# Shaping a minibinder for a DUF192 domain

How can a small protein grip a surface that is both greasy and charged? This site on a DUF192 domain-containing protein from a Verrucomicrobiota bacterium mixes aromatic rings with arginines. Rings favor burial, while charges need water or a polar partner, and a binder must accommodate both.

Target sequence: MISVFRKDGLPLVHNVEWGSGSWRRARGLIGAASLSTDHGLVLVPCRAIHTWFMRFSLDIIFFSHEGRVVRMAARVKPFRMVWGGWLAWGVMEMQSGWFPWAHLKEGDQLIFKSKEGKSC

Starting binder, 93 residues: DEFNNPSEEEEDILEEINEDFYDYLRKNGLDINTITKEQLFEVAQEMAKKVKTKKRAKLLVIFFAVLFGILFGFPPREMAKIFRKEFKDVILN

Backbone model:
């Protein structure tokens, strides 16, 4: 599990699964009836996602290899495709309805930390 | 092209099909994480029997073609051909 912060230390999401590999990127959150608040899935490398077979709307944040926000998309319905852009390297997906969008904009630097004890 | 650009109306119909699909799985004790190819094909056949319009039938074919591609690695174009042939009499007649 990973926690995600803005560079200035503002916490954004505390329970993020870090996903890699081609099958994880293809499957994403397929089958899940919901995803809890304060939970997310990061997919890397990833410049585009689809929401086919999803059972809820997604809030989506694409970020560069350095962790800078390059595209944000809120309330993406199932059966859509979203392109993150040429600078996108990864994406974070969350169930819509709780993410504090007012605290994030394109260009903001994200910080990814392992849960508990290893970072300072 | 089948996956890339459904219209907004088509996307809404796919959402309805998706809800029906998961409801069918739940009612029949099936789990998308363990479902077999044979079980999924039977689900597709059963859902095709309830389709009443050509537009919904087209989207049902696409729905299952893509799903087989994601879950089992089959080429979606070939799966779509199979579903169109298999469901022809149910959908068109």
């Amino acid at each position: 599990m990973i926690s995600v912060f803005r560079k200035d230390g503002l916490p954004l999401v505390h329970n993020v699964e870090w996903g890699s590999g081609s099958w994880r990127r293809a499957r994403g959150l397929i089958g899940a009836a919901s995803l809890s608040t304060d939970h997310g899935l990061v997919l890397v490398p990833c410049r585009a996602i689809h929401t086919w077979f999803m059972r809820f709307s997604l809030d989506i944040i694409f970020f560069s290899h350095e962790g800078r926000v390059v595209r944000m998309a809120a309330r993406v319905k199932p059966f859509r495709m979203v392109w993150g852009g040429w600078l996108a390297w990864g994406v974070m997906e969350m169930q819509s309805g709780w993410f504090p969008w007012a605290h994030l904009k394109e260009g903001d630097q994200l910080i990814f930390k392992s849960k508990e004890g290893k970072s300072c | 092209d089948e996956f890339n650009n459904p219209s907004e109306e088509e996307e809404d119909i796919l959402e309805e099909i998706n809800e029906d699909f998961y409801d069918y799985l739940r009612k029949n004790g099936l789990d998308i994480n363990t479902i077999t190819k044979e079980q999924l094909f039977e689900v597709a056949q059963e859902m095709a029997k309830k389709v009443k319009t050509k537009k919904r039938a087209k989207l049902l074919v696409i729905f299952f073609a893509v799903l087989f591609g994601i879950l089992f690695g089959f080429p979606p174009r070939e799966m779509a051909k199979i579903f169109r042939k298999e469901f022809k009499d149910v959908i068109l007649n």

All structures and binding outcomes here are computational estimates, and none has been measured. Every swap is made in the binder, on the best design so far.

## Round 1: E11D and V66M

What happens with a shorter acid in helix 1 and a longer nonpolar side chain in helix 3?

Result: The design ranks about the same, so the starting binder stays. Asp11 keeps Glu11's salt bridge to target Arg80 and adds one to Lys77, while Met66 meets target Trp52 and Phe53 as valine did. Binder Leu14 and Glu15 lose some packing, perhaps offsetting the gains.

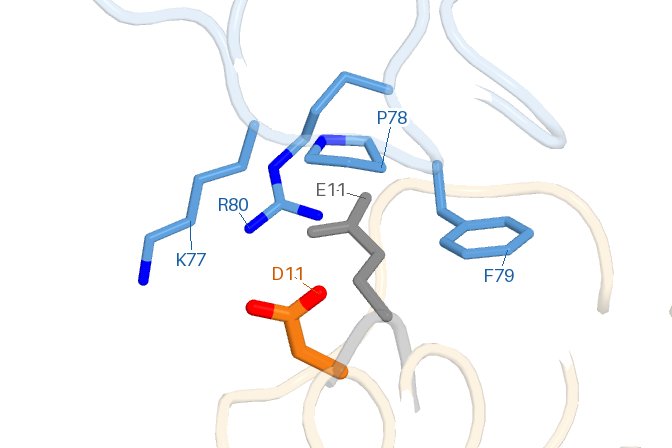
E11D near target Lys77 and Arg80, with the old side chain gray, the new one orange and target residues blue. Dashes in these pictures mark polar contacts in a single prediction; the discussion ignores those that don't recur across predictions.

## Round 2: F3N and N18H

How does the binder fare with asparagine in its opening loop and histidine in helix 1?

Result: The pair is predicted to weaken binding and is dropped. No reliable pose emerges. Binder Phe3 had no steady contact, but Asn18 lay against target Phe53 and Phe79 and hydrogen-bonded to the Met54 backbone, a fit histidine may not reproduce.

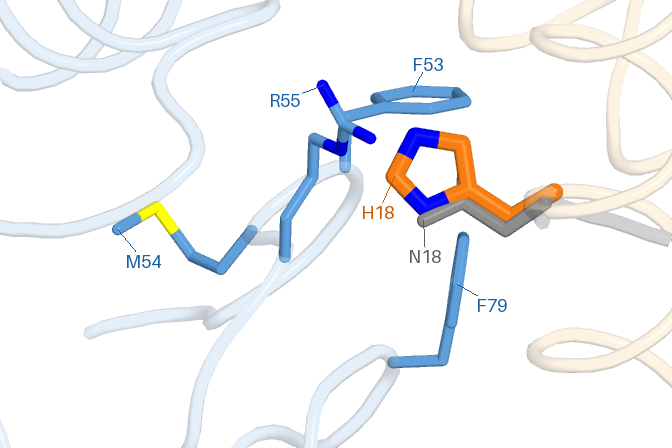
N18H near target Phe53, Met54 and Phe79.

## Round 3: E15W and V66Y

What do large aromatics do in helices 1 and 3?

Result: By the model, this design is less likely to bind, and it is discarded. Its placement is uncertain. Binder Glu15 had touched target Pro78, Phe79 and Arg80, and Val66 had touched Trp52 and Phe53. Either new ring might crowd those neighbors.

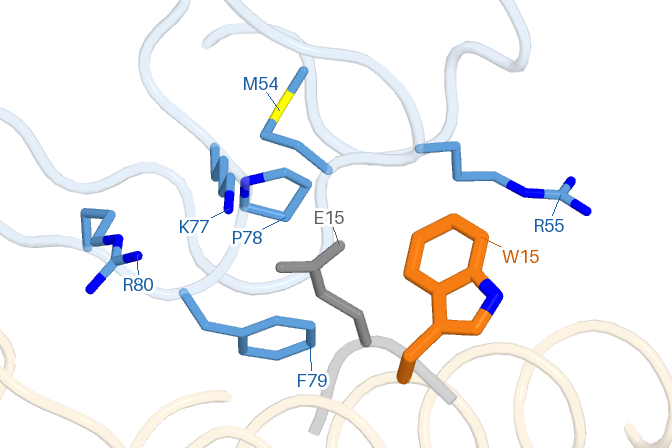
E15W near target Pro78, Phe79 and Arg80.

## Round 4: I62T and L71A

What follows from shrinking two nonpolar side chains in helix 3?

Result: The design ranks lower and is set aside. The model cannot place it confidently. Binder Ile62 had covered target Trp52, while Leu71 only grazed Arg27. Smaller replacements may sacrifice nonpolar cover or loosen the binder's own fold.

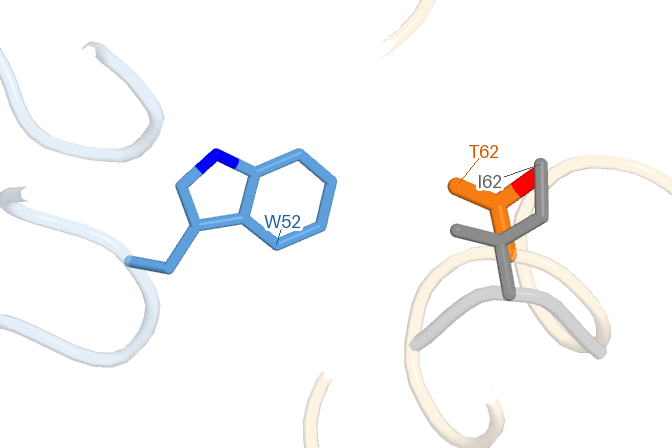
I62T near target Trp52.

## Round 5: F3E, F63Y and V66P

How about an acid in the opening loop, with tyrosine and proline in helix 3?

Result: These swaps are predicted to destabilize the complex and are not kept. There is no trustworthy pose to inspect. Binder Phe63 and Val66 had lined the target's aromatic patch of Trp52, Phe53 and Phe79. Proline, lacking a backbone NH, could distort their helix.

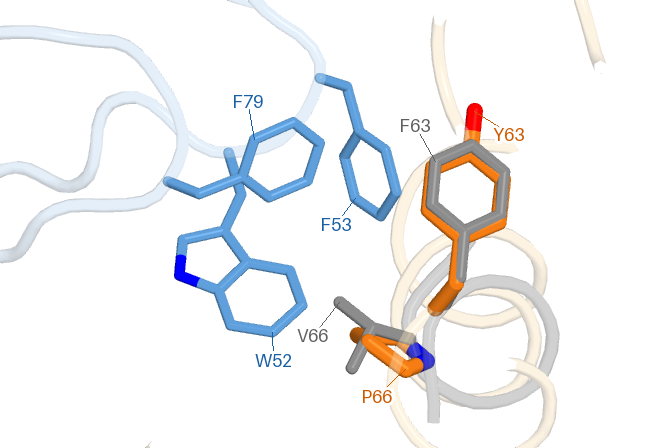
F63Y and V66P near target Trp52, Phe53 and Phe79.

## Round 6: E2M, N33F and F63Y

What if that tyrosine comes instead with two nonpolar loop residues?

Result: A weaker binder is expected, so the starting design remains. Tyr63 retains phenylalanine's contacts with target Phe53 and Phe79, and Met2 makes no steady contact. Phe33 rests against target Trp23 and Arg27 but forfeits Asn33's hydrogen bond to Arg27, one possible cost.

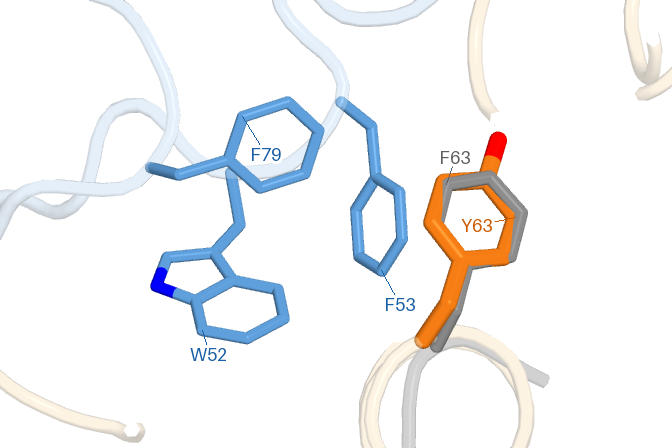
F63Y near target Phe53 and Phe79.

## Round 7: E11H and E15M

What happens when two acids in helix 1 give way to histidine and methionine?

Result: The pair is predicted to strengthen binding and becomes the best design so far. The salt bridges to target Arg80 disappear. His11 instead meets target Lys77 and Pro78, hydrogen-bonding to the Pro78 backbone, while Met15 lies against Pro78 and Phe79. This largely nonpolar edge may suit uncharged partners. Binder Glu19 also gains a salt bridge to target Arg55.

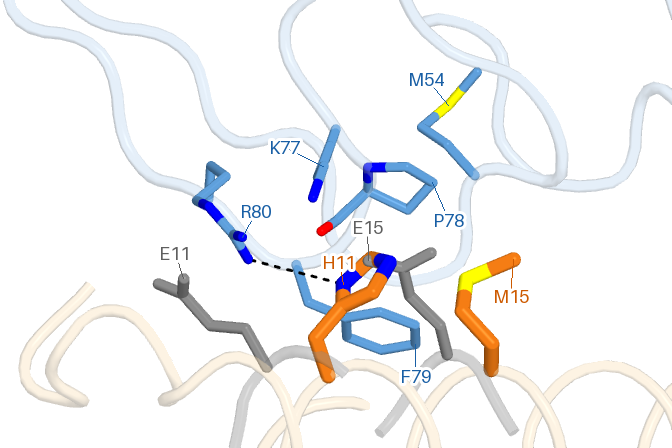
E11H and E15M near target Lys77, Pro78, Phe79 and Arg80.

## Round 8: H11Y and L14V

What comes of enlarging one helix 1 side chain and trimming another?

Result: The design ranks lower, and neither swap is adopted. Tyr11 keeps histidine's contacts and adds target Arg80, while Val14 still touches Phe79. The contacts do not explain the decline, though valine is shorter than leucine and less comfortable in helices.

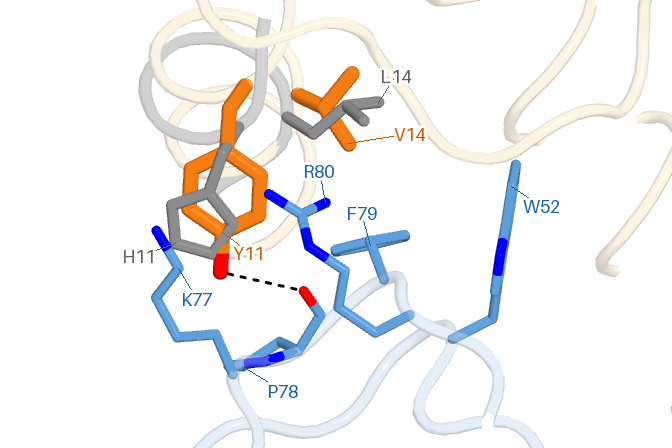
H11Y and L14V near target Pro78, Phe79 and Arg80.

## Round 9: P6Y, H11E and E19K

What about a loop tyrosine plus two charge changes in helix 1?

Result: Binding is predicted to weaken sharply, so the round 7 design stands. Tyr6 meets target Trp52, whereas proline touched Phe79 and Arg80. Glu11 restores the Arg80 salt bridge but gives up the Pro78 backbone bond. Lys19 loses the salt bridge to target Arg55 and may be repelled by it.

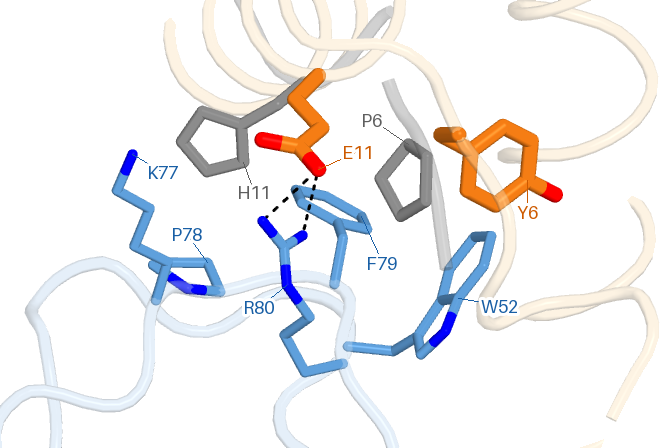
P6Y and H11E near target Trp52, Pro78 and Arg80.

## Round 10: H11Y and I70V

How does Tyr11 fare alongside a smaller side chain in helix 3?

Result: This combination is predicted to stabilize the complex and is carried forward. Tyr11 loses histidine's backbone bond but spreads across target Lys77, Pro78 and Phe79, plausibly a good surface for a broad ring. Val70 only brushes target His50 and Phe53, where isoleucine sat more firmly. Neither swap is isolated, but suspicion for round 8 shifts toward Val14.

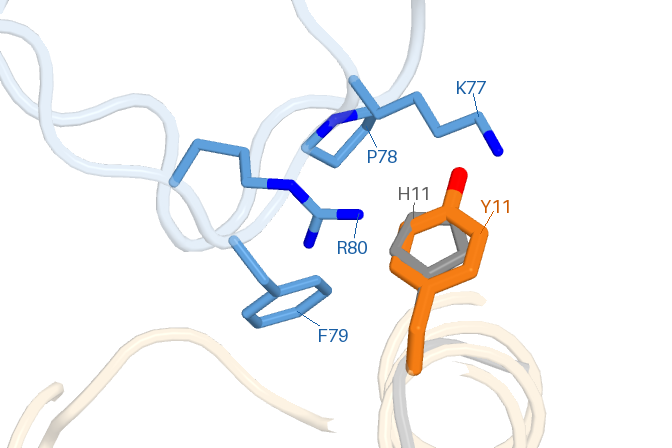
H11Y near target Lys77, Pro78 and Phe79.

## Round 11: P6R and L67T

What do polar replacements do in the opening loop and helix 3?

Result: The design is expected to be a much weaker binder and is dropped. Arg6 loses proline's contact with target Phe79. Thr67 hydrogen-bonds to target Trp52 and still touches Phe53, but offers less nonpolar surface than leucine. Binder Ile62 also leaves Trp52, suggesting poorer cover of the aromatic patch.

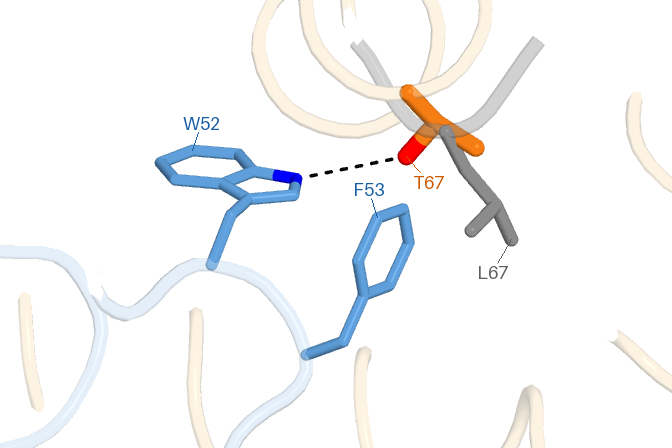
L67T near target Trp52 and Phe53.

## Round 12: I32W and F63V

What if a loop gains a ring while helix 3 loses one?

Result: It ranks far lower and is discarded. Trp32 touches target Ile30, without Ile32's backbone hydrogen bond to Arg27. Val63 reaches target Phe53 but not Phe79, so it may be too short to span them as phenylalanine did.

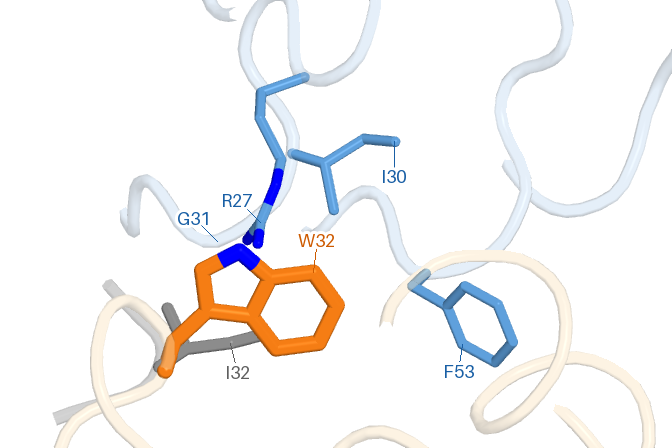
I32W near target Arg27 and Ile30.

## Round 13: Y11R, N18F and L67N

How do arginine and phenylalanine in helix 1 combine with asparagine in helix 3?

Result: The model finds binding less likely, and the swaps are not kept. The binder adopts a different pose, which blurs their separate effects. Arg11 retains only target Phe79, Phe18 cannot supply asparagine's bond to the Met54 backbone, and Asn67 leaves Phe53 to skim Trp52.

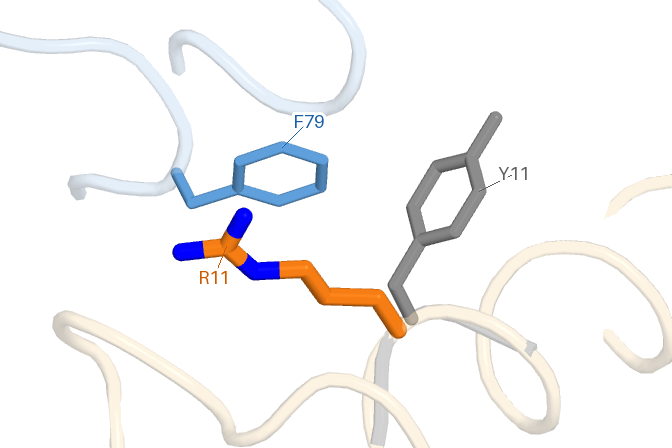
Y11R near target Phe79, with the old binder laid onto the new pose.

## Round 14: Y11L and F63M

What happens when rings in helices 1 and 3 become flexible nonpolar chains?

Result: The complex is predicted to be greatly destabilized, so the round 10 design stays. Leu11 keeps target Phe79 but loses Lys77 and Pro78. Met63, like Val63, touches target Phe53 and misses Phe79. Ring shape may matter here beyond greasiness alone.

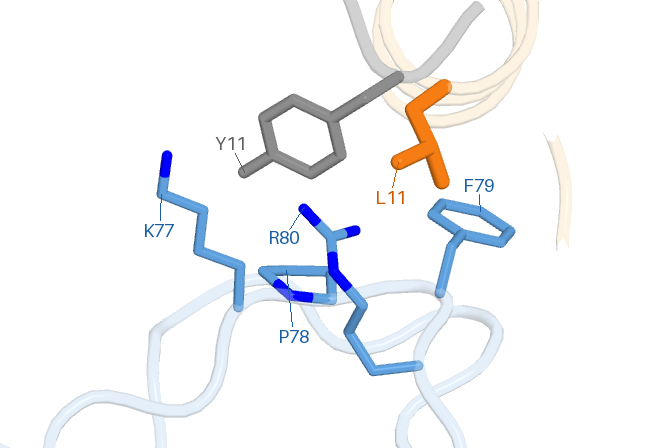
Y11L near target Lys77, Pro78 and Phe79.

## Round 15: P6F, R26G and I32V

What follows from phenylalanine and valine in loops, with glycine in helix 1?

Result: A stronger binder is expected, and all three swaps are kept. Phe6 meets target Trp52 rather than Phe79, while binder position 26 has no steady contact before or after. Val32 touches target Ile30 and loses the Arg27 backbone bond. Binder Leu71 now bonds to Arg27 through its backbone, Asn33 bonds to the Ile30 backbone, and Tyr11 trades Lys77 and Pro78 for Arg80. Tyr6 and Trp32 reached the same partners in poorer designs, so the gain may lie in the overall fit.

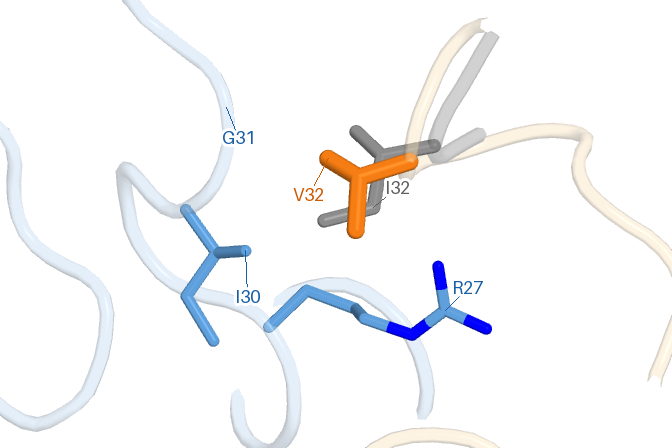
I32V near target Arg27 and Ile30.

## Round 16: L14F, N33H and L67I

What about rings in helix 1 and a loop, with isoleucine in helix 3?

Result: The design ranks lower and is set aside. Phe14 adds target Trp52 to its Phe79 contact, and Ile67 keeps Phe53. His33 preserves the bond to the target's Ile30 backbone but, like Phe33, loses the one to Arg27, which may outweigh the added packing.

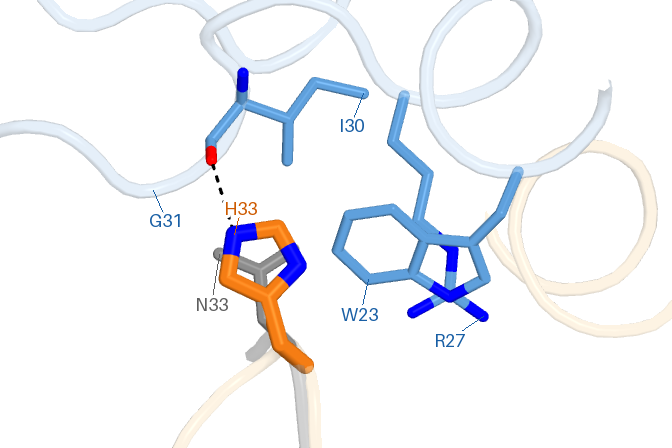
N33H near target Trp23, Arg27 and Ile30.

## What this target wants

The round 15 design is the best overall, ranking far above the start with a confidently predicted interface. It carries P6F, E11Y, E15M, R26G, I32V and I70V.

Final binder: DEFNNFSEEEYDILMEINEDFYDYLGKNGLDVNTITKEQLFEVAQEMAKKVKTKKRAKLLVIFFAVLFGVLFGFPPREMAKIFRKEFKDVILN

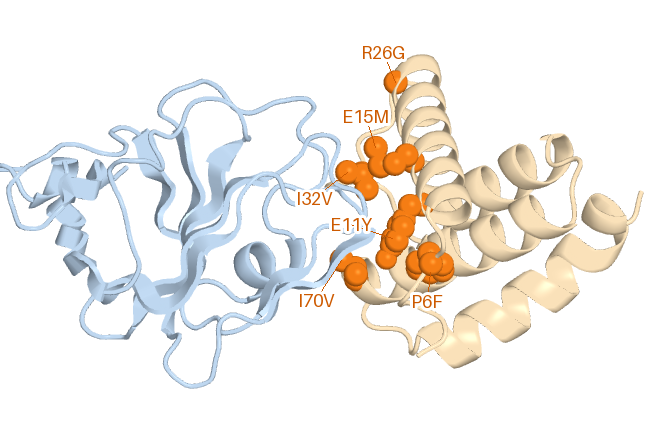
The final complex, with the target pale blue, the binder pale orange and side chains that differ from the start as orange spheres.

Because swaps came in groups, preferences at single positions remain inferences. The predictions favor nonpolar cover of target Trp52, Phe53 and Phe79, supplied by binder Phe6, Leu14, Ile62, Phe63, Val66, Leu67 and Val70. Along target Pro78 to Arg80, they favor Tyr11 and Met15 over acids.

They also favor retaining well-placed polar groups: binder Asn18 for the target's Met54 backbone, Tyr22 (never varied) for the Gly31 and Phe53 backbone, and Asn33 for Arg27 and the Ile30 backbone.

The changes to avoid, by these predictions, are removing the ring at binder position 63, making 62 or 67 polar, putting proline or tyrosine at 66, and replacing Asn18 or Asn33 with rings.